Designing a minibinder for a cyanobacterial restriction endonuclease domain-containing protein

The target is a restriction endonuclease domain-containing protein from Cyanophyceae.

Target sequence: MLEPFTSRLMTEAELESISNVWRGDLPIPEITLDPILDQSFAVNLAGYGSIYFLSLLDNAPPDRKSAFSHWLIEADRVRWELPISDEVTPTTYIPHSLDAVVFTELNFDGLGDIYTIASYVTGVGQTGAIPFPVVTLYVQQEDGSFVILEAESLEISSFGLTTVAEVEDVLRGEMNFLP

Starting binder: MTQTERDAVRIYEAASDEYDEAKRRALEGGGSEEAATRAGARALRDMNIEARVLPEDKRKLHFEVVREFFRRLRRQ

Backbone model:
């Protein structure tokens, strides 16, 4: 019996093996997409089984904003794009770094969930170059899609937490997530 | 009362005021209770993003007080 939530980083060879999928099937021009291999994984995700989790930086041209995006990919197709929330990550936030992707169970329903820690800058004012963390909580639905817990993501993002250990302390101890 | 305790009270009262004001504006604009809760949480996140200019001790106090505010909300 395989353990749920086992994960490892994708290799460059694995990224290349799915290149037809992420270079051809995504709705974004290939020339603006940068894979973030240190936050892209081969994972056994409860509810999905074995799948690739691909994190990308869209280095958008001036007519659209740069963003992180996350994709669940089988060897031959995109299964889902994780949602984006204008509430949690307004388009005015400029990506700085993707600091963590964690596969876990947030709501104890037997389906694998995900949270991310990503740093952004505002690009305006005296504090515009000072990065701040945003934590986004993604809960898997029965149909394999994900929804963002927007209010909870906004709450935990207000605490300035930059590490997995800090985030898990809050999720477990204060917000009644994680066992 | 120490200065740290006075500062914590001031921060808590500001957080409560900002949260309640953001919720009220969302409801007056026709938003649902869920949208109002998001607006309140967003106001506190924005307040603490702005706290980045503070010295580390003051910044940490802001974060801790906002955590306590949410803890008390959850108990209600």
């Amino acid at each position: 019996m395989l353990e749920p939530f086992t994960s490892r980083l994708m290799t460059e060879a694995e990224l290349e093996s799915i290149s037809n999928v992420w270079r051809g099937d995504l709705p974004i021009p290939e020339i603006t997409l940068d894979p973030i291999l240190d936050q892209s994984f081969a994972v056994n995700l409860a509810g999905y089984g074995s799948i690739y989790f691909l994190s990308l930086l869209d280095n958008a041209p001036p007519d659209r904003k740069s963003a992180f995006s996350h994709w669940l990919i089988e060897a031959d197709r995109v299964r889902w794009e994780l949602p984006i929330s204008d509430e949690v990550t307004p388009t005015t936030y400029i990506p700085h770094s993707l600091d963590a992707v964690v596969f876990t169970e947030l709501n104890f329903d037997g389906l694998g969930d995900i949270y991310t820690i990503a740093s952004y800058v505002t690009g305006v004012g005296q504090t515009g170059a000072i990065p701040f963390p945003v934590v986004t909580l993604y809960v898997q639905q029965e149909d394999g899609s994900f929804v963002i817990l927007e209010a909870e993501s906004l709450e935990i993002s207000s605490f300035g937490l930059t590490t997995v250990a800090e985030v898990e302390d809050v999720l477990r101890g204060e917000m009644n997530f994680l066992p | 009362m120490t200065q740290t305790e006075r500062d914590a009270v001031r921060i808590y009262e500001a957080a409560s005021d900002e949260y309640d004001e953001a919720k009220r504006r969302a409801l007056e604009g026709g938003g649902s209770e869920e949208a109002a809760t998001r607006a309140g949480a967003r106001a506190l996140r924005d307040m603490n993003i702005e706290a980045r200019v503070l010295p580390e001790d003051k910044r940490k106090l802001h974060f801790e007080v906002v955590r306590e505010f949410f803890r008390r909300l959850r108990r209600q």

Every structure and outcome here comes from a computer prediction rather than a laboratory measurement.

What happens to the starting binder with threonine in place of Asp46 and glutamate in place of Val53? Both sit in its second helix, where Asp46 grazes the target's Tyr93 and Val53 rests against its Thr127.

Result: The predicted effect is negative, and the starting binder remains the current lead. Thr46 finds no lasting contact, while Glu53 still meets Thr127. An acidic side chain may suit this acidic target poorly, but either swap could be responsible.

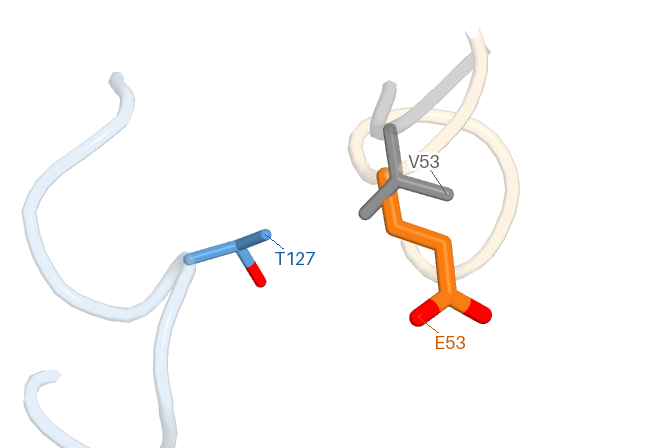
Glutamate in place of Val53 beside Thr127, with the old side chain gray, the new one orange and target residues blue. In every panel, a dashed line is a polar contact in that particular model; the discussion ignores those that don't recur across predictions.

What about tyrosine in place of Leu44 and histidine in place of Val66? Leu44, in the second helix, brushes the target's Ser158, while Val66, in the third, leans on its Phe159.

Result: The predicted effect is strongly negative, and the complex can no longer be modelled reliably. Both replacements bring in rings, so crowding is plausible, though their effects cannot be separated.

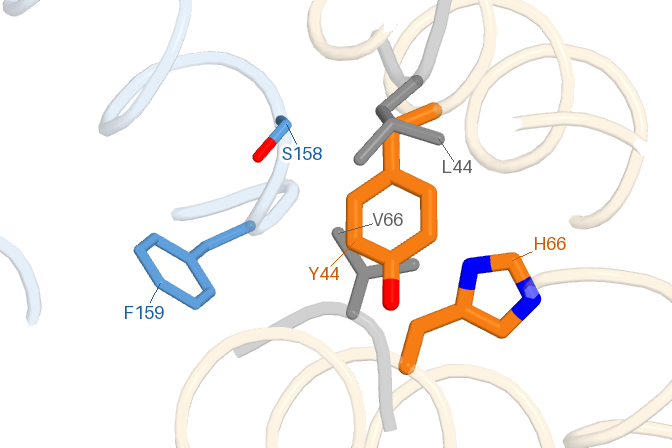
Histidine in place of Val66 and tyrosine in place of Leu44, with the target's Ser158 and Phe159.

How does leucine in place of Arg74 fare? This third-helix arginine forms a salt bridge with the target's Glu155, hydrogen-bonds to the backbone of Glu174 and lies against Met175.

Result: This design has a large negative predicted effect, with no trustworthy placement on the target. Leucine cannot donate a side-chain hydrogen bond, which probably leaves Glu155 without a polar partner.

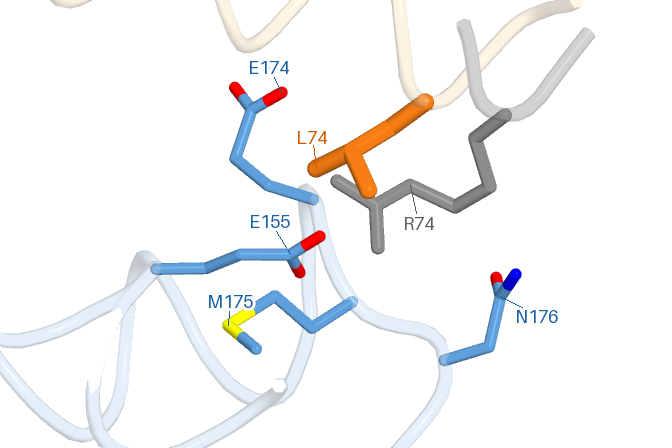
Leucine in place of Arg74, with the target's Glu155, Glu174 and Met175.

What does arginine in place of Val53, the binder's contact with the target's Thr127, do?

Result: The predicted effect is positive, and this design becomes the current lead. Arg53 only skims the target's Gln126 and Thr127, while the binder's Arg67 gains a close contact with the target's Glu174. These small changes do not clearly explain the improvement.

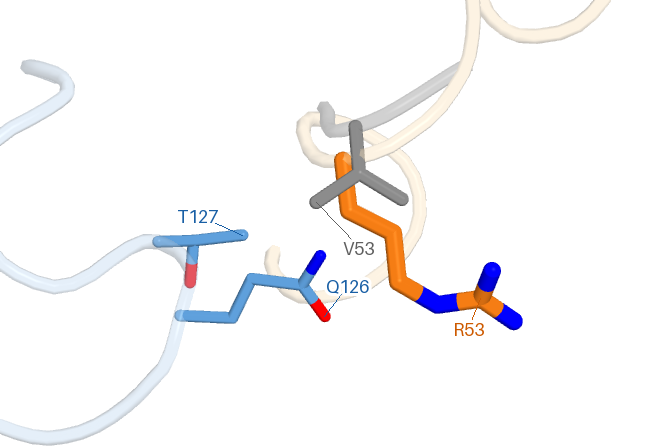
Arginine in place of Val53, with the target's Gln126 and Thr127.

And glycine in place of Arg42? In the second helix, this arginine makes a salt bridge with the target's Glu87 and rests on Leu154.

Result: The predicted effect is neutral, so Arg42 stays. Glycine loses the salt bridge and hardly reaches Leu154, suggesting that this charge pair contributes little.

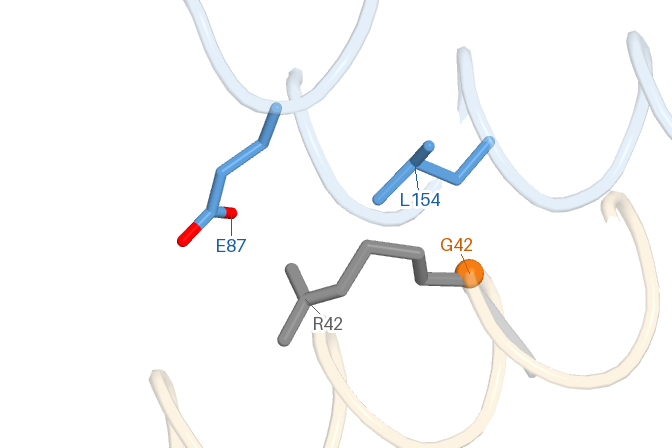
Glycine in place of Arg42, with the target's Glu87 and Leu154.

What follows from lysine in place of Phe70, a third-helix residue that lies against the target's Glu155 and Phe159?

Result: A sharply negative effect is predicted, and the binder's position becomes uncertain. Although Glu155 offers an opposite charge, the likely need here is for a hydrophobic side chain to cover Phe159.

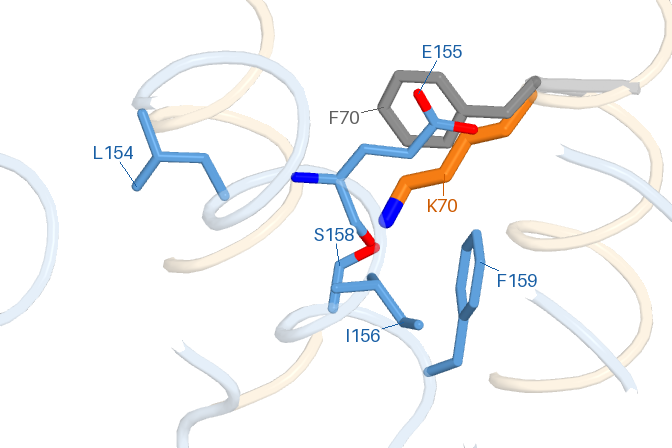
Lysine in place of Phe70, laid onto the earlier design's pose, with the target's Leu154, Glu155 and Phe159.

How about isoleucine in place of Val66, adding one carbon where the binder meets the target's Phe159?

Result: The predicted effect is negative, and valine stays. Ile66 keeps Phe159 and, along with the binder's Phe63, now reaches the target's Ser158. Elsewhere, the binder's Arg38 loses its packing with the target's Glu87, and its Arg45 loses a hydrogen bond to the Val88 backbone and contact with Ser157. The extra bulk may nudge the binder out of position.

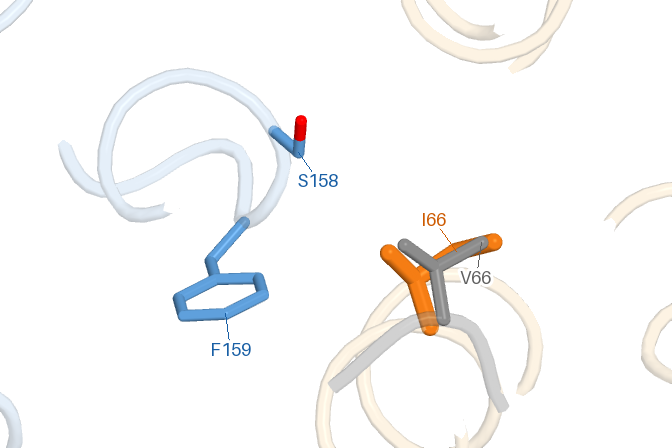
Isoleucine in place of Val66, with the target's Ser158 and Phe159.

What comes of methionine in place of Arg45 together with serine in place of Asn48, both in the second helix? Arg45 hydrogen-bonds to the target's Tyr93 and the backbones of Glu87 and Val88, and lies along Tyr93, Leu154, Ser157 and Ser158. Asn48 hydrogen-bonds to the Ser158 backbone.

Result: The predicted effect is positive, and both swaps join Arg53 in the current lead. Met45 nestles among the target's Phe132, Leu154, Ser157 and Ser158, while Ser48 keeps the backbone bond and fits snugly against Ser158. The binder's Arg42 takes over hydrogen bonding to Tyr93 and the Glu87 backbone, and its Ile49 gains contact with Tyr93, though Arg38 and Arg42 lose their salt bridges to Glu87. Methionine plausibly suits this partly greasy hollow better than a charge does, but neither swap is tested alone.

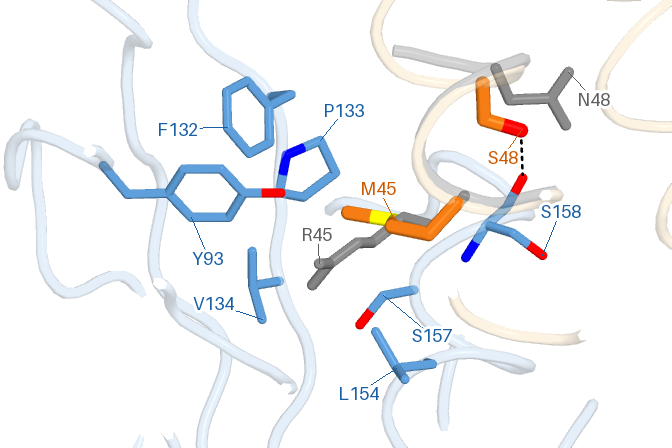
Methionine in place of Arg45 and serine in place of Asn48, with the target's Tyr93, Phe132, Leu154, Ser157 and Ser158.

What happens with threonine in place of Arg71, which forms a salt bridge from the third helix to the target's Glu174?

Result: Little changes in the prediction, and the current lead stands. Thr71 scarcely reaches Glu174, but the binder's Arg67 also pairs with that glutamate and may be enough.

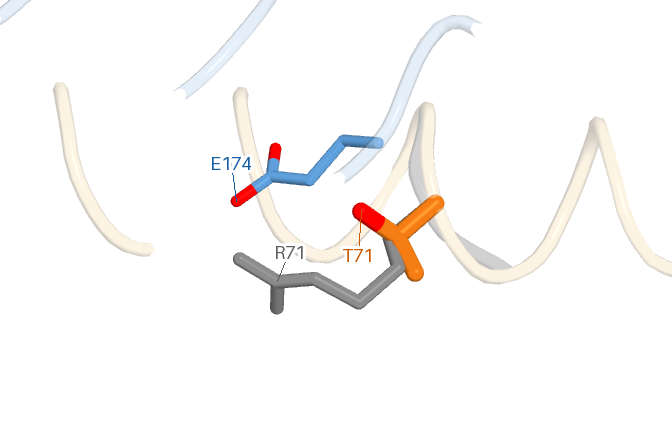
Threonine in place of Arg71, with the target's Glu174.

How does glycine in place of Arg53 compare, given the arginine's light contact with the target's Gln126 and Thr127?

Result: The predicted effect is neutral, and Arg53 stays. Gly53 just brushes the target's Thr127 and Ile130. The earlier gain may therefore owe more to removing valine than to adding a charge.

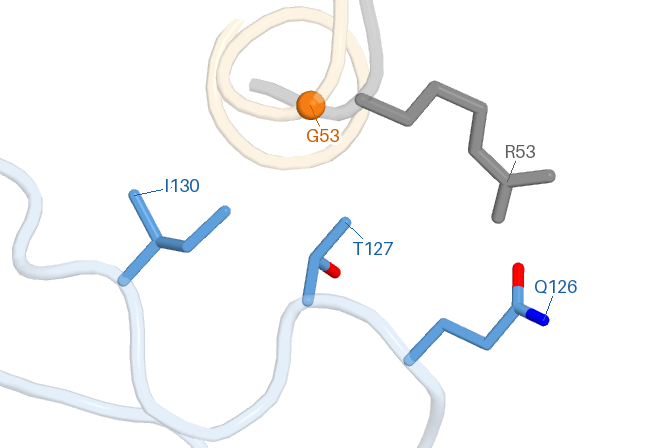
Glycine in place of Arg53, with the target's Gln126, Thr127 and Ile130.

What about serine in place of Arg52? This second-helix arginine lies across the target's Thr127, Ile130 and Phe132, hydrogen-bonding to the Thr127 side chain and the backbones of Thr127 and Ile130.

Result: No real change is predicted, so the swap is not kept. Ser52 has only faint contact with Thr127 and Ile130. The lost bonds may be worth little because water can replace them.

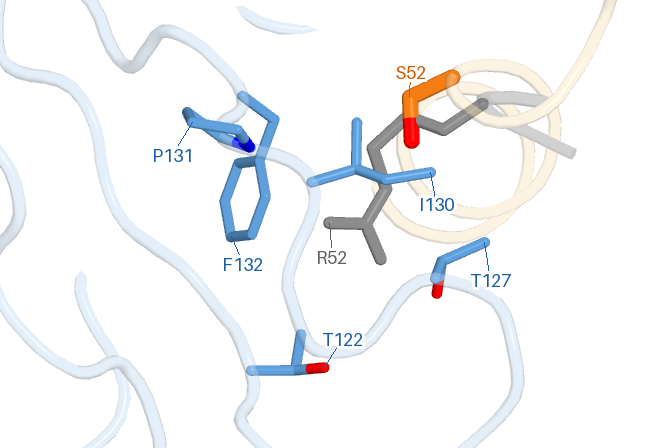
Serine in place of Arg52, with the target's Thr127, Ile130 and Phe132.

What do arginine in place of Leu44 and glutamine in place of Arg67 do together? Leu44 grazes the target's Ser158, while third-helix Arg67 rests against Phe159 and Glu174, forming a salt bridge with the latter.

Result: The pair has a negative predicted effect and is dropped. Gln67 retains only Phe159. Arg44 forms a salt bridge with the target's Glu155, while the binder's Arg74 loses its own, and its Phe70 gains contact with the target's Glu174 and Met175. Competition for Glu155 could be the cause, although the glutamine may also contribute.

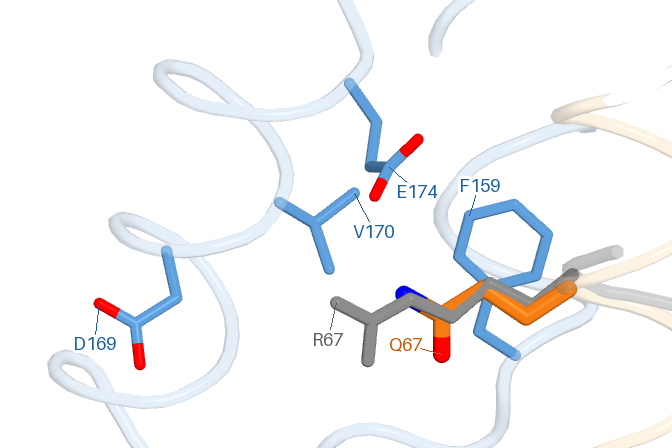
Glutamine in place of Arg67, with the target's Phe159, Val170 and Glu174.

And lysine in place of both Glu50 and Arg67? Glu50, in the second helix, is only loosely in touch with the target's Thr127, whereas Arg67 meets Phe159 and Glu174.

Result: The predicted effect is neutral, leaving the current lead unchanged. Lys50 stays marginal, Lys67 keeps Phe159 but loses Glu174, and the binder's Arg52 loses its packing with the target's Ile130. The salt bridge from position 67 seems dispensable, which casts some suspicion on Arg44 in the previous design.

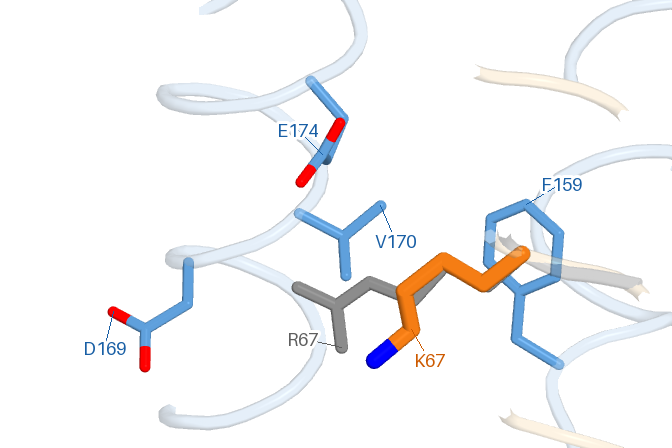
Lysine in place of Arg67, with the target's Phe159, Val170 and Glu174.

What happens with lysine in place of both Arg52 and Arg53? The former bonds to the target's Thr127 and Ile130 and covers Phe132, and the latter skims Gln126 and Thr127.

Result: The prediction is about level, and the arginines remain. Lys52 rests on Ile130 and Phe132 without the hydrogen bonds, and Lys53 settles against Thr127. This end of the helix appears to need little specific bonding.

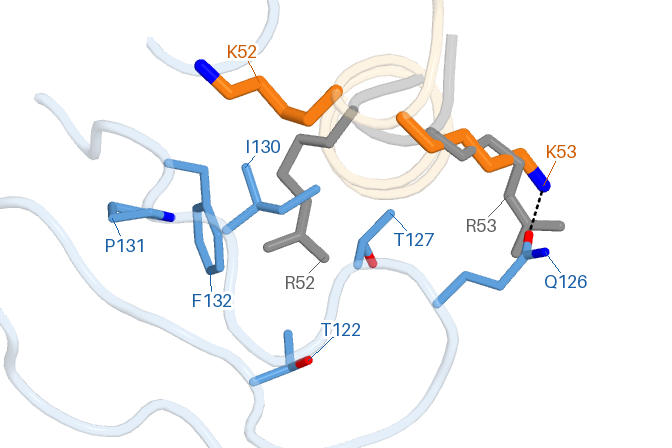
Lysine in place of Arg52 and Arg53, with the target's Gln126, Thr127, Ile130 and Phe132.

How do tyrosine in place of Phe63 and histidine in place of Arg74 fare? In the third helix, Phe63 covers the target's Phe159 and Gly160, while Arg74 engages Glu155, Glu174 and Met175.

Result: Together they have a neutral predicted effect and are not carried forward. Tyr63 covers the same patch, and His74 lies against Glu155 and hydrogen-bonds to it. Unlike leucine, histidine still offers that glutamate a polar partner, which may explain the tolerance.

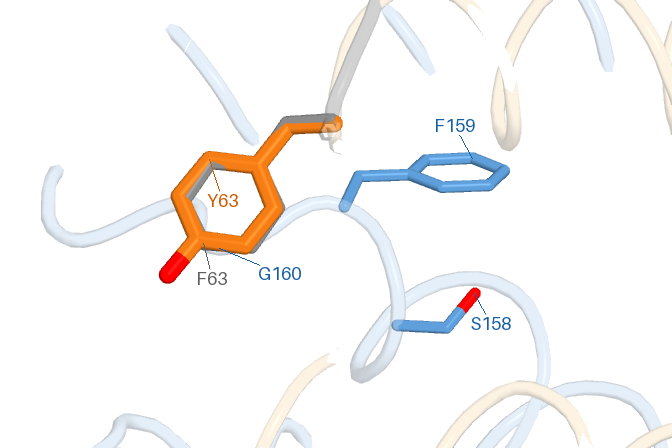
Tyrosine in place of Phe63, with the target's Ser158, Phe159 and Gly160.

What about methionine in place of Phe63 and leucine in place of Phe70? Both binder rings contact the target's Phe159, with Phe63 also reaching Gly160 and Phe70 reaching Glu155.

Result: The predicted effect is again neutral, and the current lead holds. Both replacements preserve those contacts, while the binder's Arg74 trades contact with the target's Met175 for a salt bridge to Glu174. Set beside the lysine swap at position 70, this suggests that hydrophobic character matters more than an aromatic ring.

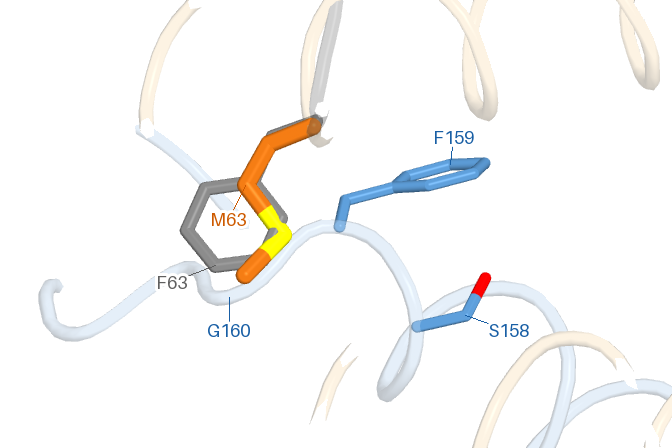
Methionine in place of Phe63, with the target's Ser158, Phe159 and Gly160.

How does isoleucine in place of Arg52 do, where the arginine bonds to the target's Thr127 and Ile130 and lies on Phe132?

Result: The prediction hardly moves, and Arg52 stays. Ile52 sits against Ile130 and Phe132 without hydrogen bonds. With serine also tolerated, neither charge nor bulk appears essential here.

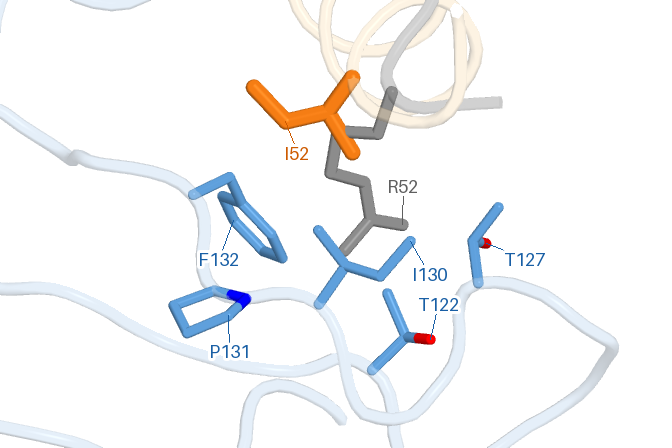
Isoleucine in place of Arg52, with the target's Thr127, Ile130 and Phe132.

What does lysine in place of Arg74 do at the binder's link to the target's Glu155, Glu174 and Met175?

Result: The predicted effect is neutral, so arginine is retained. Lys74 keeps only the Glu155 salt bridge, while the binder's Arg71 draws closer to the target's Glu174. Arginine, histidine and lysine can all bond to Glu155 and leucine cannot, which points to that interaction as the important one.

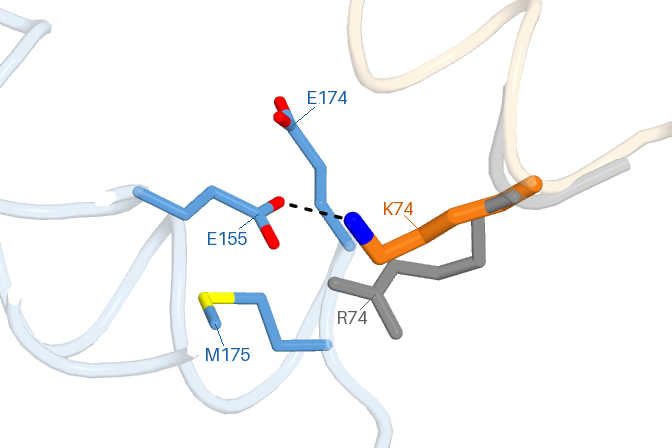
Lysine in place of Arg74, with the target's Glu155, Glu174 and Met175.

The best design overall carries methionine in place of Arg45, serine in place of Asn48 and arginine in place of Val53. Its predicted improvement over the start is large, and its interface is modelled with confidence.

Final binder: MTQTERDAVRIYEAASDEYDEAKRRALEGGGSEEAATRAGARALMDMSIEARRLPEDKRKLHFEVVREFFRRLRRQ

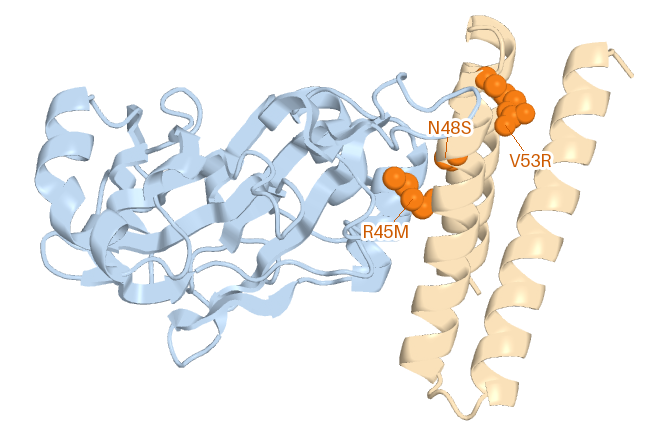
The whole final complex, with the target pale blue, the binder pale orange and side chains that differ from the start as orange spheres.

So what does this target want? The predictions favor hydrophobic cover for its Phe159, supplied by binder positions 63, 66 and 70. Phenylalanine suits 63 and 70, with methionine and leucine tolerated there as a pair, and compact valine suits 66. They also favor a hydrogen-bond donor at binder position 74, such as arginine or lysine, facing the target's Glu155. On the second helix, the favored pairing is Met45 against the target's Phe132 and Leu154, with Ser48 bonded to the target's Ser158 backbone.

Binder positions 52, 53 and 71 look more forgiving, although arginine is favored over valine at 53. Position 42 tolerates glycine before Met45 and Ser48 arrive, but is untested in its later role. The predictions argue against lysine at 70, leucine at 74 and extra bulk at 66. Large replacements at 44 and glutamate at 53 also deserve caution, though they appear only alongside other swaps.